# Fitting a helical minibinder to FliJ, mutation by mutation

The target was the flagellar FliJ protein of a Gammaproteobacteria bacterium, and the starting design was a 74-residue minibinder.

Target sequence: MKNSTAWEILAERETAALGKLSQRKRSLSLEKARLEKRIKDIDKYILEYTSGIKEETEFEKSMQKINTNMKMVTQLATGRKELEKIHSECQLALEVVTSGIMRHQEELLKYNKVRENKRFQMELKEKTIENKELDSLALSGFISSQR

Starting design: MSKELKRLRRIVELFKELLEILQEIYEISIKRGNKKRAKRSLKYIDFVADQLSDAMRQVKEEEEEEEEEEEEEE

Co-folded model of the target and the binder:
Amino acid sequence: MKNSTAWEILAERETAALGKLSQRKRSLSLEKARLEKRIKDIDKYILEYTSGIKEETEFEKSMQKINTNMKMVTQLATGRKELEKIHSECQLALEVVTSGIMRHQEELLKYNKVRENKRFQMELKEKTIENKELDSLALSGFISSQR
Amino acid sequence: MSKELKRLRRIVELFKELLEILQEIYEISIKRGNKKRAKRSLKYIDFVADQLSDAMRQVKEEEEEEEEEEEEEE
């Protein structure tokens, strides 16, 4: 009983750790997806903006408008670069969390197998005692029924 | 409803979207303790805000030019 409680405590610790890591993995996955969407948005905006620069250069003569377009491309590219860095950091964090989840799952499996084996041995002992009692009763009944 | 006015209005929309993204980068940088990225993001936010103001001024100027052209045609 007390030994089973020790393995139950260890299994509960692993389960709690898995819960925390699963929450963190879900949060990081949502953040990663959000970052990927923002990177795609910026790529779309860069394409739209550069298409506008080509068209404006053909039809517009104002140097001020040309300078504004070039500043926009530079800022979009800068934002994209920063998002890529944050995305890479998020991906690395996901890899660490996933490795941690795998380690805790392995430990939990180990502890649960020990608990299962101990429960099975207790059941075998109970069944062995029960079978010995049934054998004694059968013998007693046979002896009593001697014709 | 000139081609140039539509393009200028779209440029304003793009600056607004970029500003949102930079603000998000700033917030993430603060949450993660990356002071360098946070300072850089604030600098970019300030610059983009200035560019947004300039683009909005150009939209207003283009709207006034189109109003003048419509009045001259009639």

The binder laid two helices against a helical surface of FliJ. Helix 1 ran a hydrophobic stripe, from Ile11 to Ile28, along target residues including Tyr49, Tyr45, Met72, Leu76, Leu83 and Ile86, while its glutamates paired with target Arg34 and Arg38. Helix 2 reached target Gln75 and offered arginines to target Glu82 and Glu89.

Every structure and verdict on binding here came from computation, not experiment. At each step, a script mutated the current lead and the result was compared with that lead.

## Step 1: p.Phe47Leu

Phe47, in binder helix 2, rested against target Lys71 and Gln75. With leucine there, the modelled interface improved greatly, and this design became the current lead. Leu47 only grazed Gln75, but binder Tyr44 gained hydrogen bonds to that residue's side chain and backbone. Although some helix 1 contacts were lost, removing the ring may have let helix 2 settle more favorably.

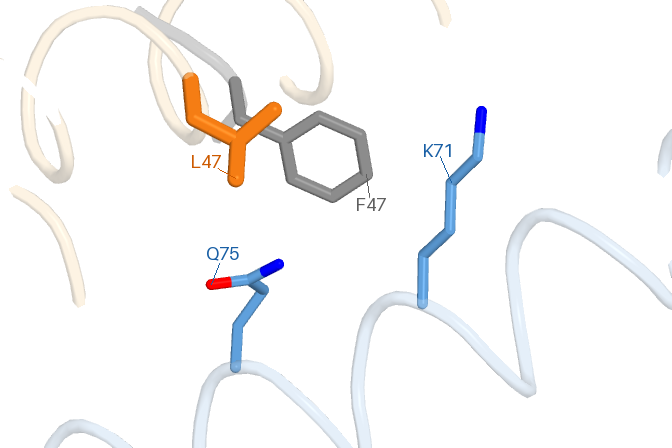
The p.Phe47Leu site with target Lys71 and Gln75, showing the old side chain in gray, the new in orange and target residues in blue. Only one of the repeated predictions is pictured each time, with dashes for its possible hydrogen bonds; a bond that most other predictions lack is treated as absent in the text.

## Step 2: p.Leu14Phe

Leu14, in helix 1, nestled among target Tyr45, Tyr49 and Met72. The phenylalanine variant ranked far worse and was dropped. It could not be placed reliably on FliJ, perhaps because a rigid ring was too bulky for this hydrophobic space.

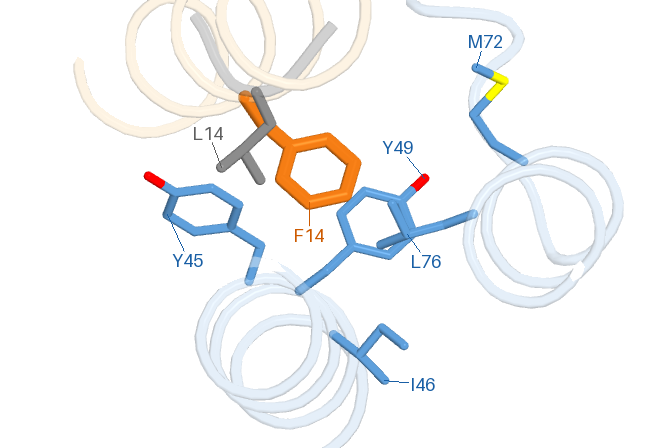
The p.Leu14Phe site with target Tyr45, Ile46, Tyr49, Met72 and Leu76.

## Step 3: p.Leu8Tyr/p.Arg40Glu

Leu8 in helix 1 just brushed target Lys65. Arg40 in helix 2 formed a salt bridge with target Glu82, though it also lay near the like-charged Lys85. The pair came out far behind in the prediction, with no dependable binding arrangement. Facing Glu82 with another acid was a plausible cause, but the tyrosine could also have contributed.

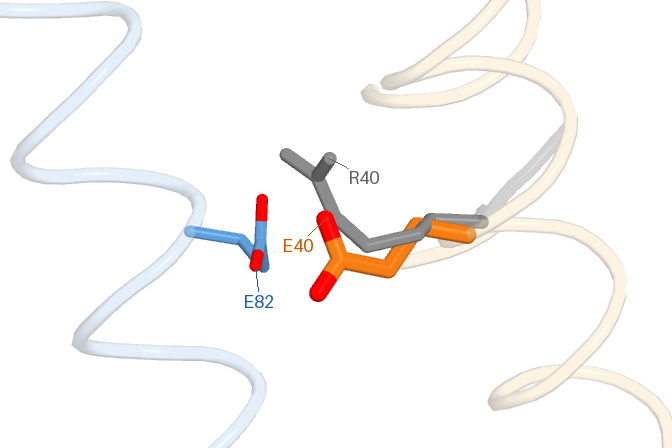
The p.Arg40Glu site with target Glu82.

## Step 4: p.Glu17Asp/p.Leu18Ala

In helix 1, Glu17 paired with target Arg38 and leaned on Tyr45, while Leu18 touched target Gln75. Shortening both gave a design far inferior by the score, and its position on FliJ was uncertain. Aspartate may have fallen short of the arginine, alanine may have left a gap, or both.

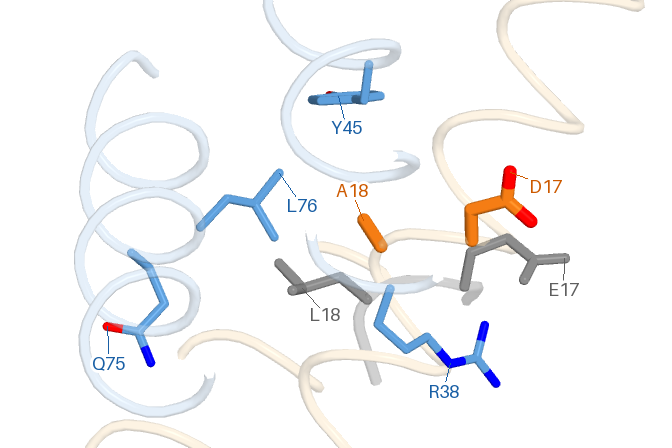
The p.Glu17Asp/p.Leu18Ala sites with target Arg38, Tyr45, Gln75 and Leu76.

## Step 5: p.Leu14Tyr/p.Glu17Met

These mutations replaced Leu14, beside target Tyr45, Tyr49 and Met72, and Glu17, the partner of target Arg38. The modelled interface deteriorated sharply, leaving no trustworthy complex. Tyrosine probably crowded the site as phenylalanine seemed to, and methionine could not form a salt bridge, but their effects were not separable.

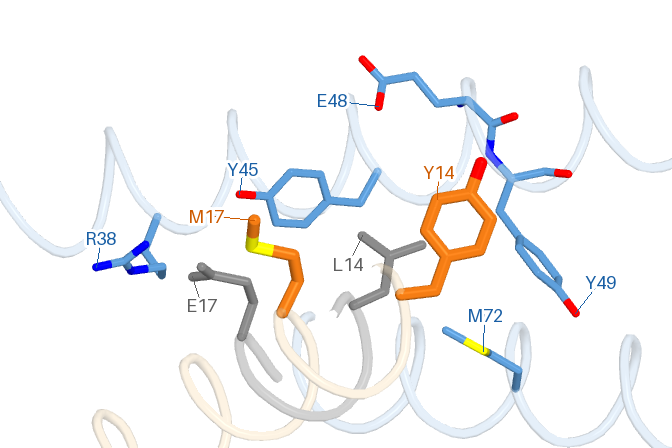
The p.Leu14Tyr/p.Glu17Met sites with target Arg38, Tyr45, Glu48, Tyr49 and Met72.

## Step 6: p.Asp54Glu/p.Gln58Lys

In helix 2, Asp54 had no consistent partner on FliJ, whereas Gln58 touched target Gln64 and hydrogen-bonded to Thr68. The double mutant ranked worse, so the current lead stayed. Neither new side chain held a lasting contact, and binder Tyr44 lost its hydrogen bonds to target Gln75, suggesting a looser fit along this helix.

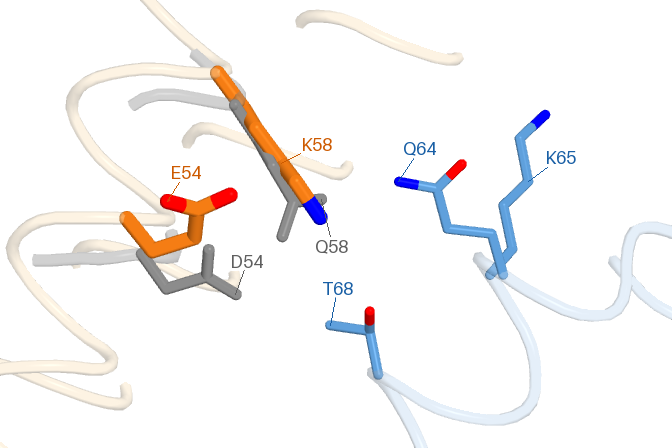
The p.Asp54Glu/p.Gln58Lys sites with target Gln64, Lys65 and Thr68.

## Step 7: p.Leu18Lys

Leu18 lay against target Gln75, midway along the binder's hydrophobic stripe. Lysine there came out far behind in the prediction, and no convincing docked structure emerged. Burying a charge without a partner is costly, which was the likely problem.

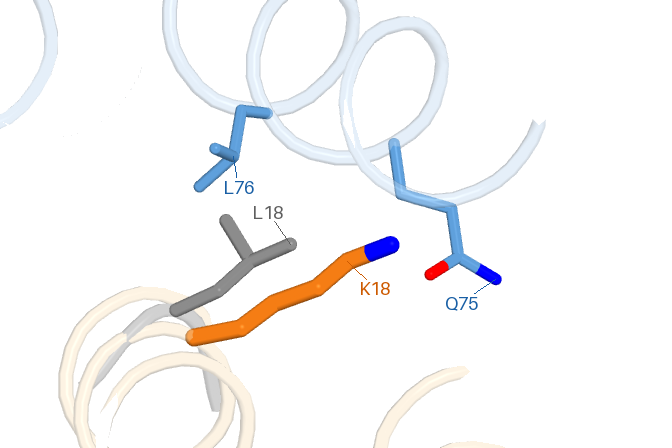
The p.Leu18Lys site with target Gln75 and Leu76.

## Step 8: p.Ile21Val

Ile21, in helix 1, sat among target Arg38, Ile42 and Leu83. Valine, just one carbon smaller, ranked far worse. The model could no longer position the binder with confidence, hinting that isoleucine's full reach was needed to fill this spot.

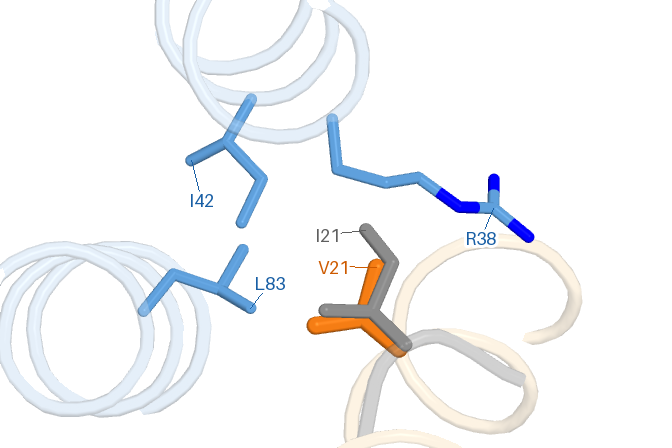
The p.Ile21Val site with target Arg38, Ile42 and Leu83.

## Step 9: p.Leu14Val

Leu14 still contacted target Tyr45, Tyr49 and Met72. Valine proved superior by the score and was carried forward. It kept Tyr45 and Met72 and traded Tyr49 for target Leu76. Binder Ile11 now reached Met72 and Leu18 reached Leu76, although Tyr44 lost its side-chain hydrogen bond to target Gln75. A compact residue apparently let helix 1 sit closer, consistent with the poor showing of the aromatic variants.

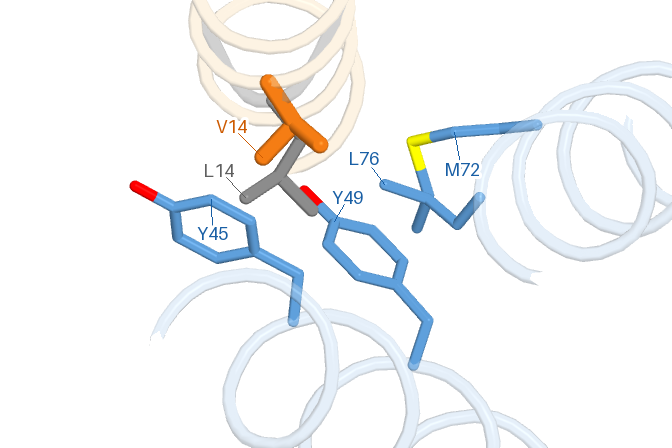
The p.Leu14Val site with target Tyr45, Tyr49, Met72 and Leu76.

## Step 10: p.Phe15Tyr/p.Gln51Ser

Phe15 in helix 1 lay on target Met72, and Gln51 in helix 2 rested against target Lys71 and Gln75. The modelled interface improved, and both mutations joined the current lead. Tyr15 retained Met72 and added a hydrogen bond to Gln75, while Ser51 hydrogen-bonded to Lys71 and Gln75. Hydroxyls seemed to suit this polar patch despite the loss of binder Gln58's bond to target Thr68, though neither mutation was tested alone.

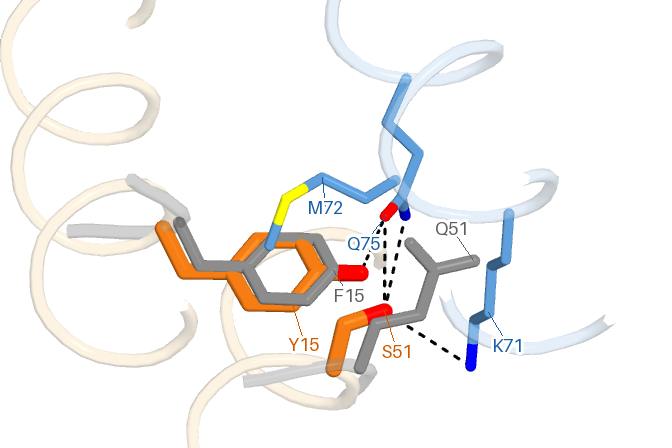
The p.Phe15Tyr/p.Gln51Ser sites with target Lys71, Met72 and Gln75.

## Step 11: p.Arg32His

Arg32, at the end of helix 1, formed a salt bridge with target Glu31. Histidine ranked about the same and was not kept. It hydrogen-bonded to Glu31, and binder Lys31 took over the salt bridge, which may have compensated.

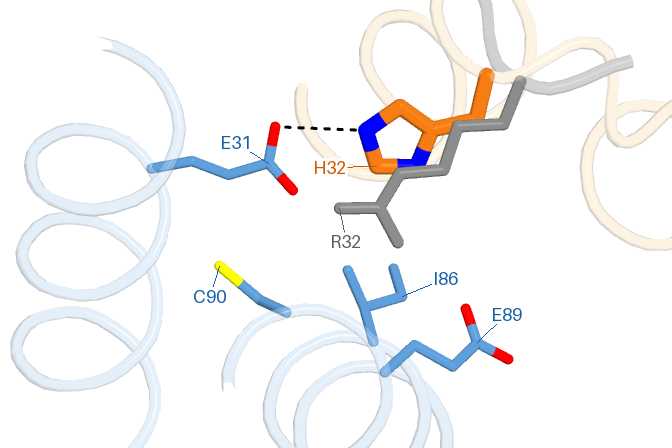
The p.Arg32His site with target Glu31, Ile86, Glu89 and Cys90.

## Step 12: p.Leu22Asp

Leu22, in helix 1, made only glancing contact with target Gly79. Aspartate came out level in the prediction, leaving the current lead in place. Its contact was equally faint, so this position was probably peripheral enough to tolerate a charge.

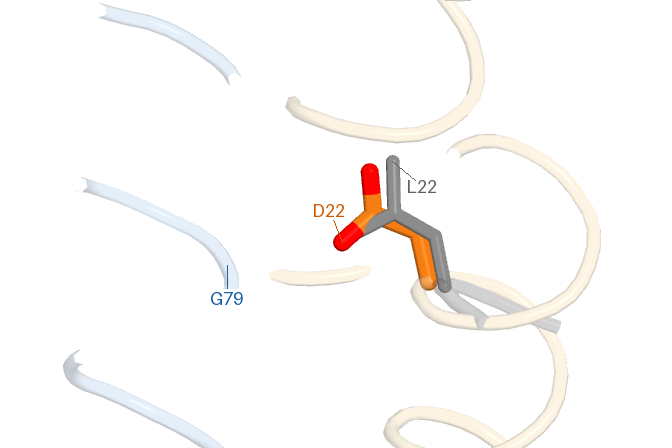
The p.Leu22Asp site with target Gly79.

## Step 13: p.Val14Ile

Val14 touched target Tyr45, Met72 and Leu76. With isoleucine the score hardly moved, and valine stayed. Ile14 kept those contacts and added target Tyr49. Since isoleucine is the same size as the original leucine, branching next to the backbone, which it shares with valine, may have mattered more than small size alone.

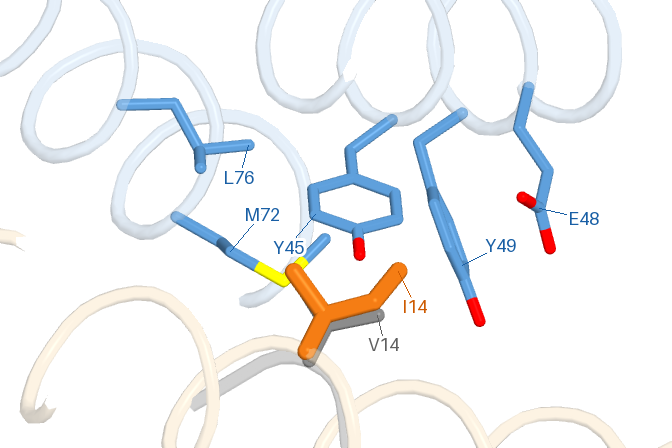
The p.Val14Ile site with target Tyr45, Glu48, Tyr49, Met72 and Leu76.

## Step 14: p.Ile11Asn/p.Ser41Ala

Ile11 in helix 1 contacted target Tyr49 and Met72, while Ser41 in helix 2 had no regular contact with FliJ. The pair ranked level with the current lead and was set aside. Ala41 remained uninvolved. Asn11 preserved both contacts and hydrogen-bonded to Tyr49, possibly offsetting its lower hydrophobicity.

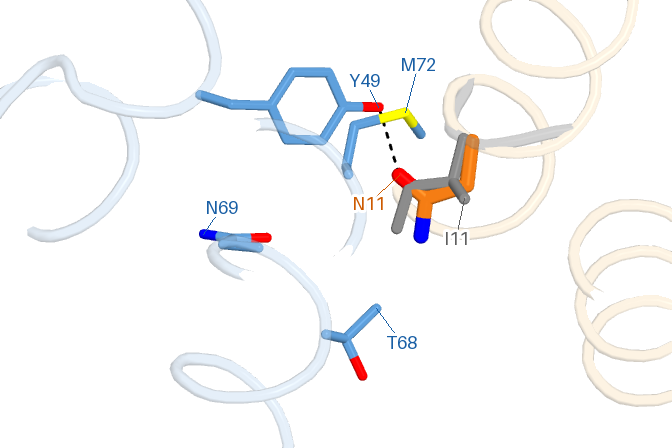
The p.Ile11Asn site with target Tyr49, Thr68, Asn69 and Met72.

## Step 15: p.Arg37Ala/p.Ser51Leu

In helix 2, Arg37 formed salt bridges with target Glu82 and Glu89 and lay against Ile86, while Ser51 hydrogen-bonded to target Lys71 and Gln75. This variant was far inferior by the score and lacked a credible placement. Neither replacement side chain could make those polar interactions, so either or both could have been responsible.

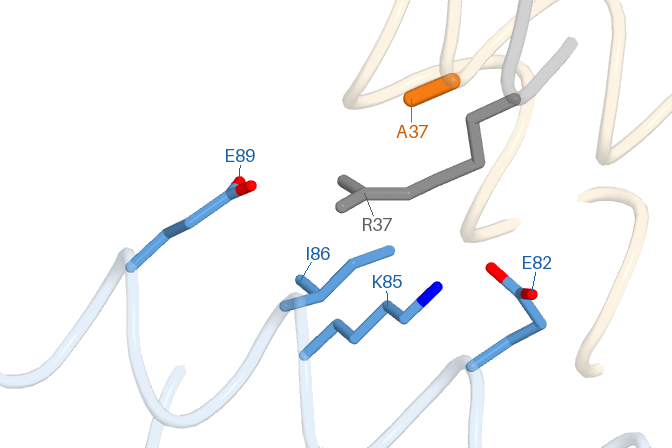
The p.Arg37Ala site with target Glu82, Lys85, Ile86 and Glu89.

## Step 16: p.Arg7Asn

Arg7, early in helix 1, lay against target Lys65, bringing positive charges together. Asparagine left the modelled interface about as good as before and was not adopted. It merely skimmed target Tyr49 and Glu56, so relief from repulsion may have been cancelled by lost packing.

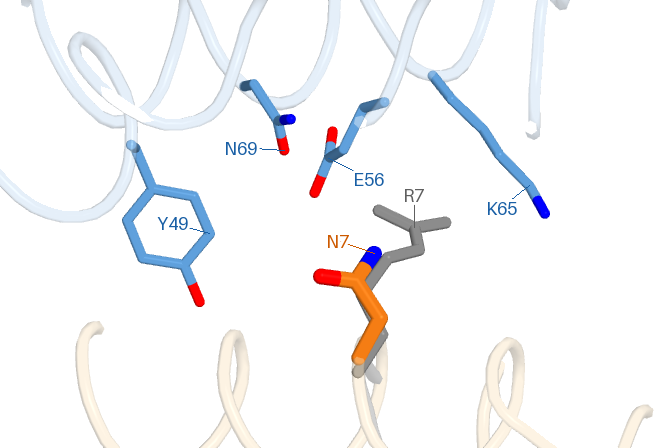
The p.Arg7Asn site with target Tyr49, Glu56, Lys65 and Asn69.

## Step 17: p.Glu24Met

Glu24, in helix 1, made salt bridges with target Arg34 and Arg38. Methionine finished even in the prediction, and glutamate was retained. Met24 lay along target Arg34 and Leu35, and this nonpolar contact plausibly made up for the missing charge pairs.

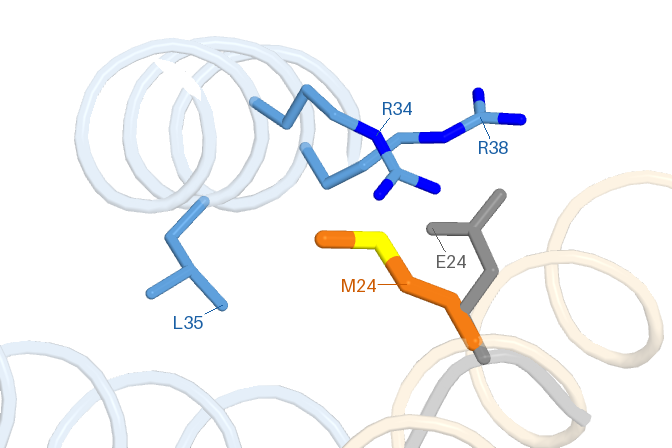
The p.Glu24Met site with target Arg34, Leu35 and Arg38.

## What the predictions favored against FliJ

The best design came from step 10 and carried p.Leu14Val/p.Phe15Tyr/p.Phe47Leu/p.Gln51Ser. It ranked far better than the start, with a confidently predicted interface.

Final design: MSKELKRLRRIVEVYKELLEILQEIYEISIKRGNKKRAKRSLKYIDLVADSLSDAMRQVKEEEEEEEEEEEEEE

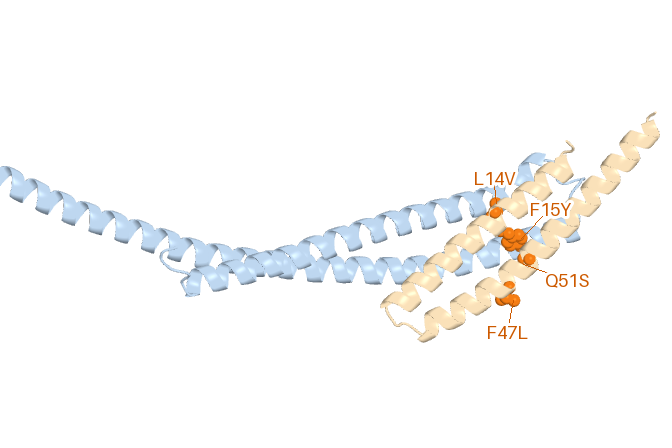
The final complex, with the target in pale blue, the binder in pale orange and side chains that differ from the start as orange spheres.

The predictions favored a closely fitted aliphatic core on binder helix 1: valine or isoleucine at position 14 against target Tyr45, Met72 and Leu76, leucine at 18 against Gln75 and Leu76, and isoleucine at 21 against Ile42 and Leu83. Around target Lys71 and Gln75, they preferred leucine to phenylalanine at binder position 47, along with the hydroxyl pair Tyr15 and Ser51.

Complementary charges bordered that core, with binder Glu17 facing target Arg38, and binder Arg37 and Arg40 facing the acidic patch around target Glu82. These looked worth preserving, as did binder Gln58, although each was changed only alongside another residue. Binder positions 7, 11, 22, 24, 32 and 41 tolerated the substitutions tried.

The clearest things to avoid for predicted binding were an aromatic ring at binder position 14, a lysine at 18 and a shortened side chain at 21.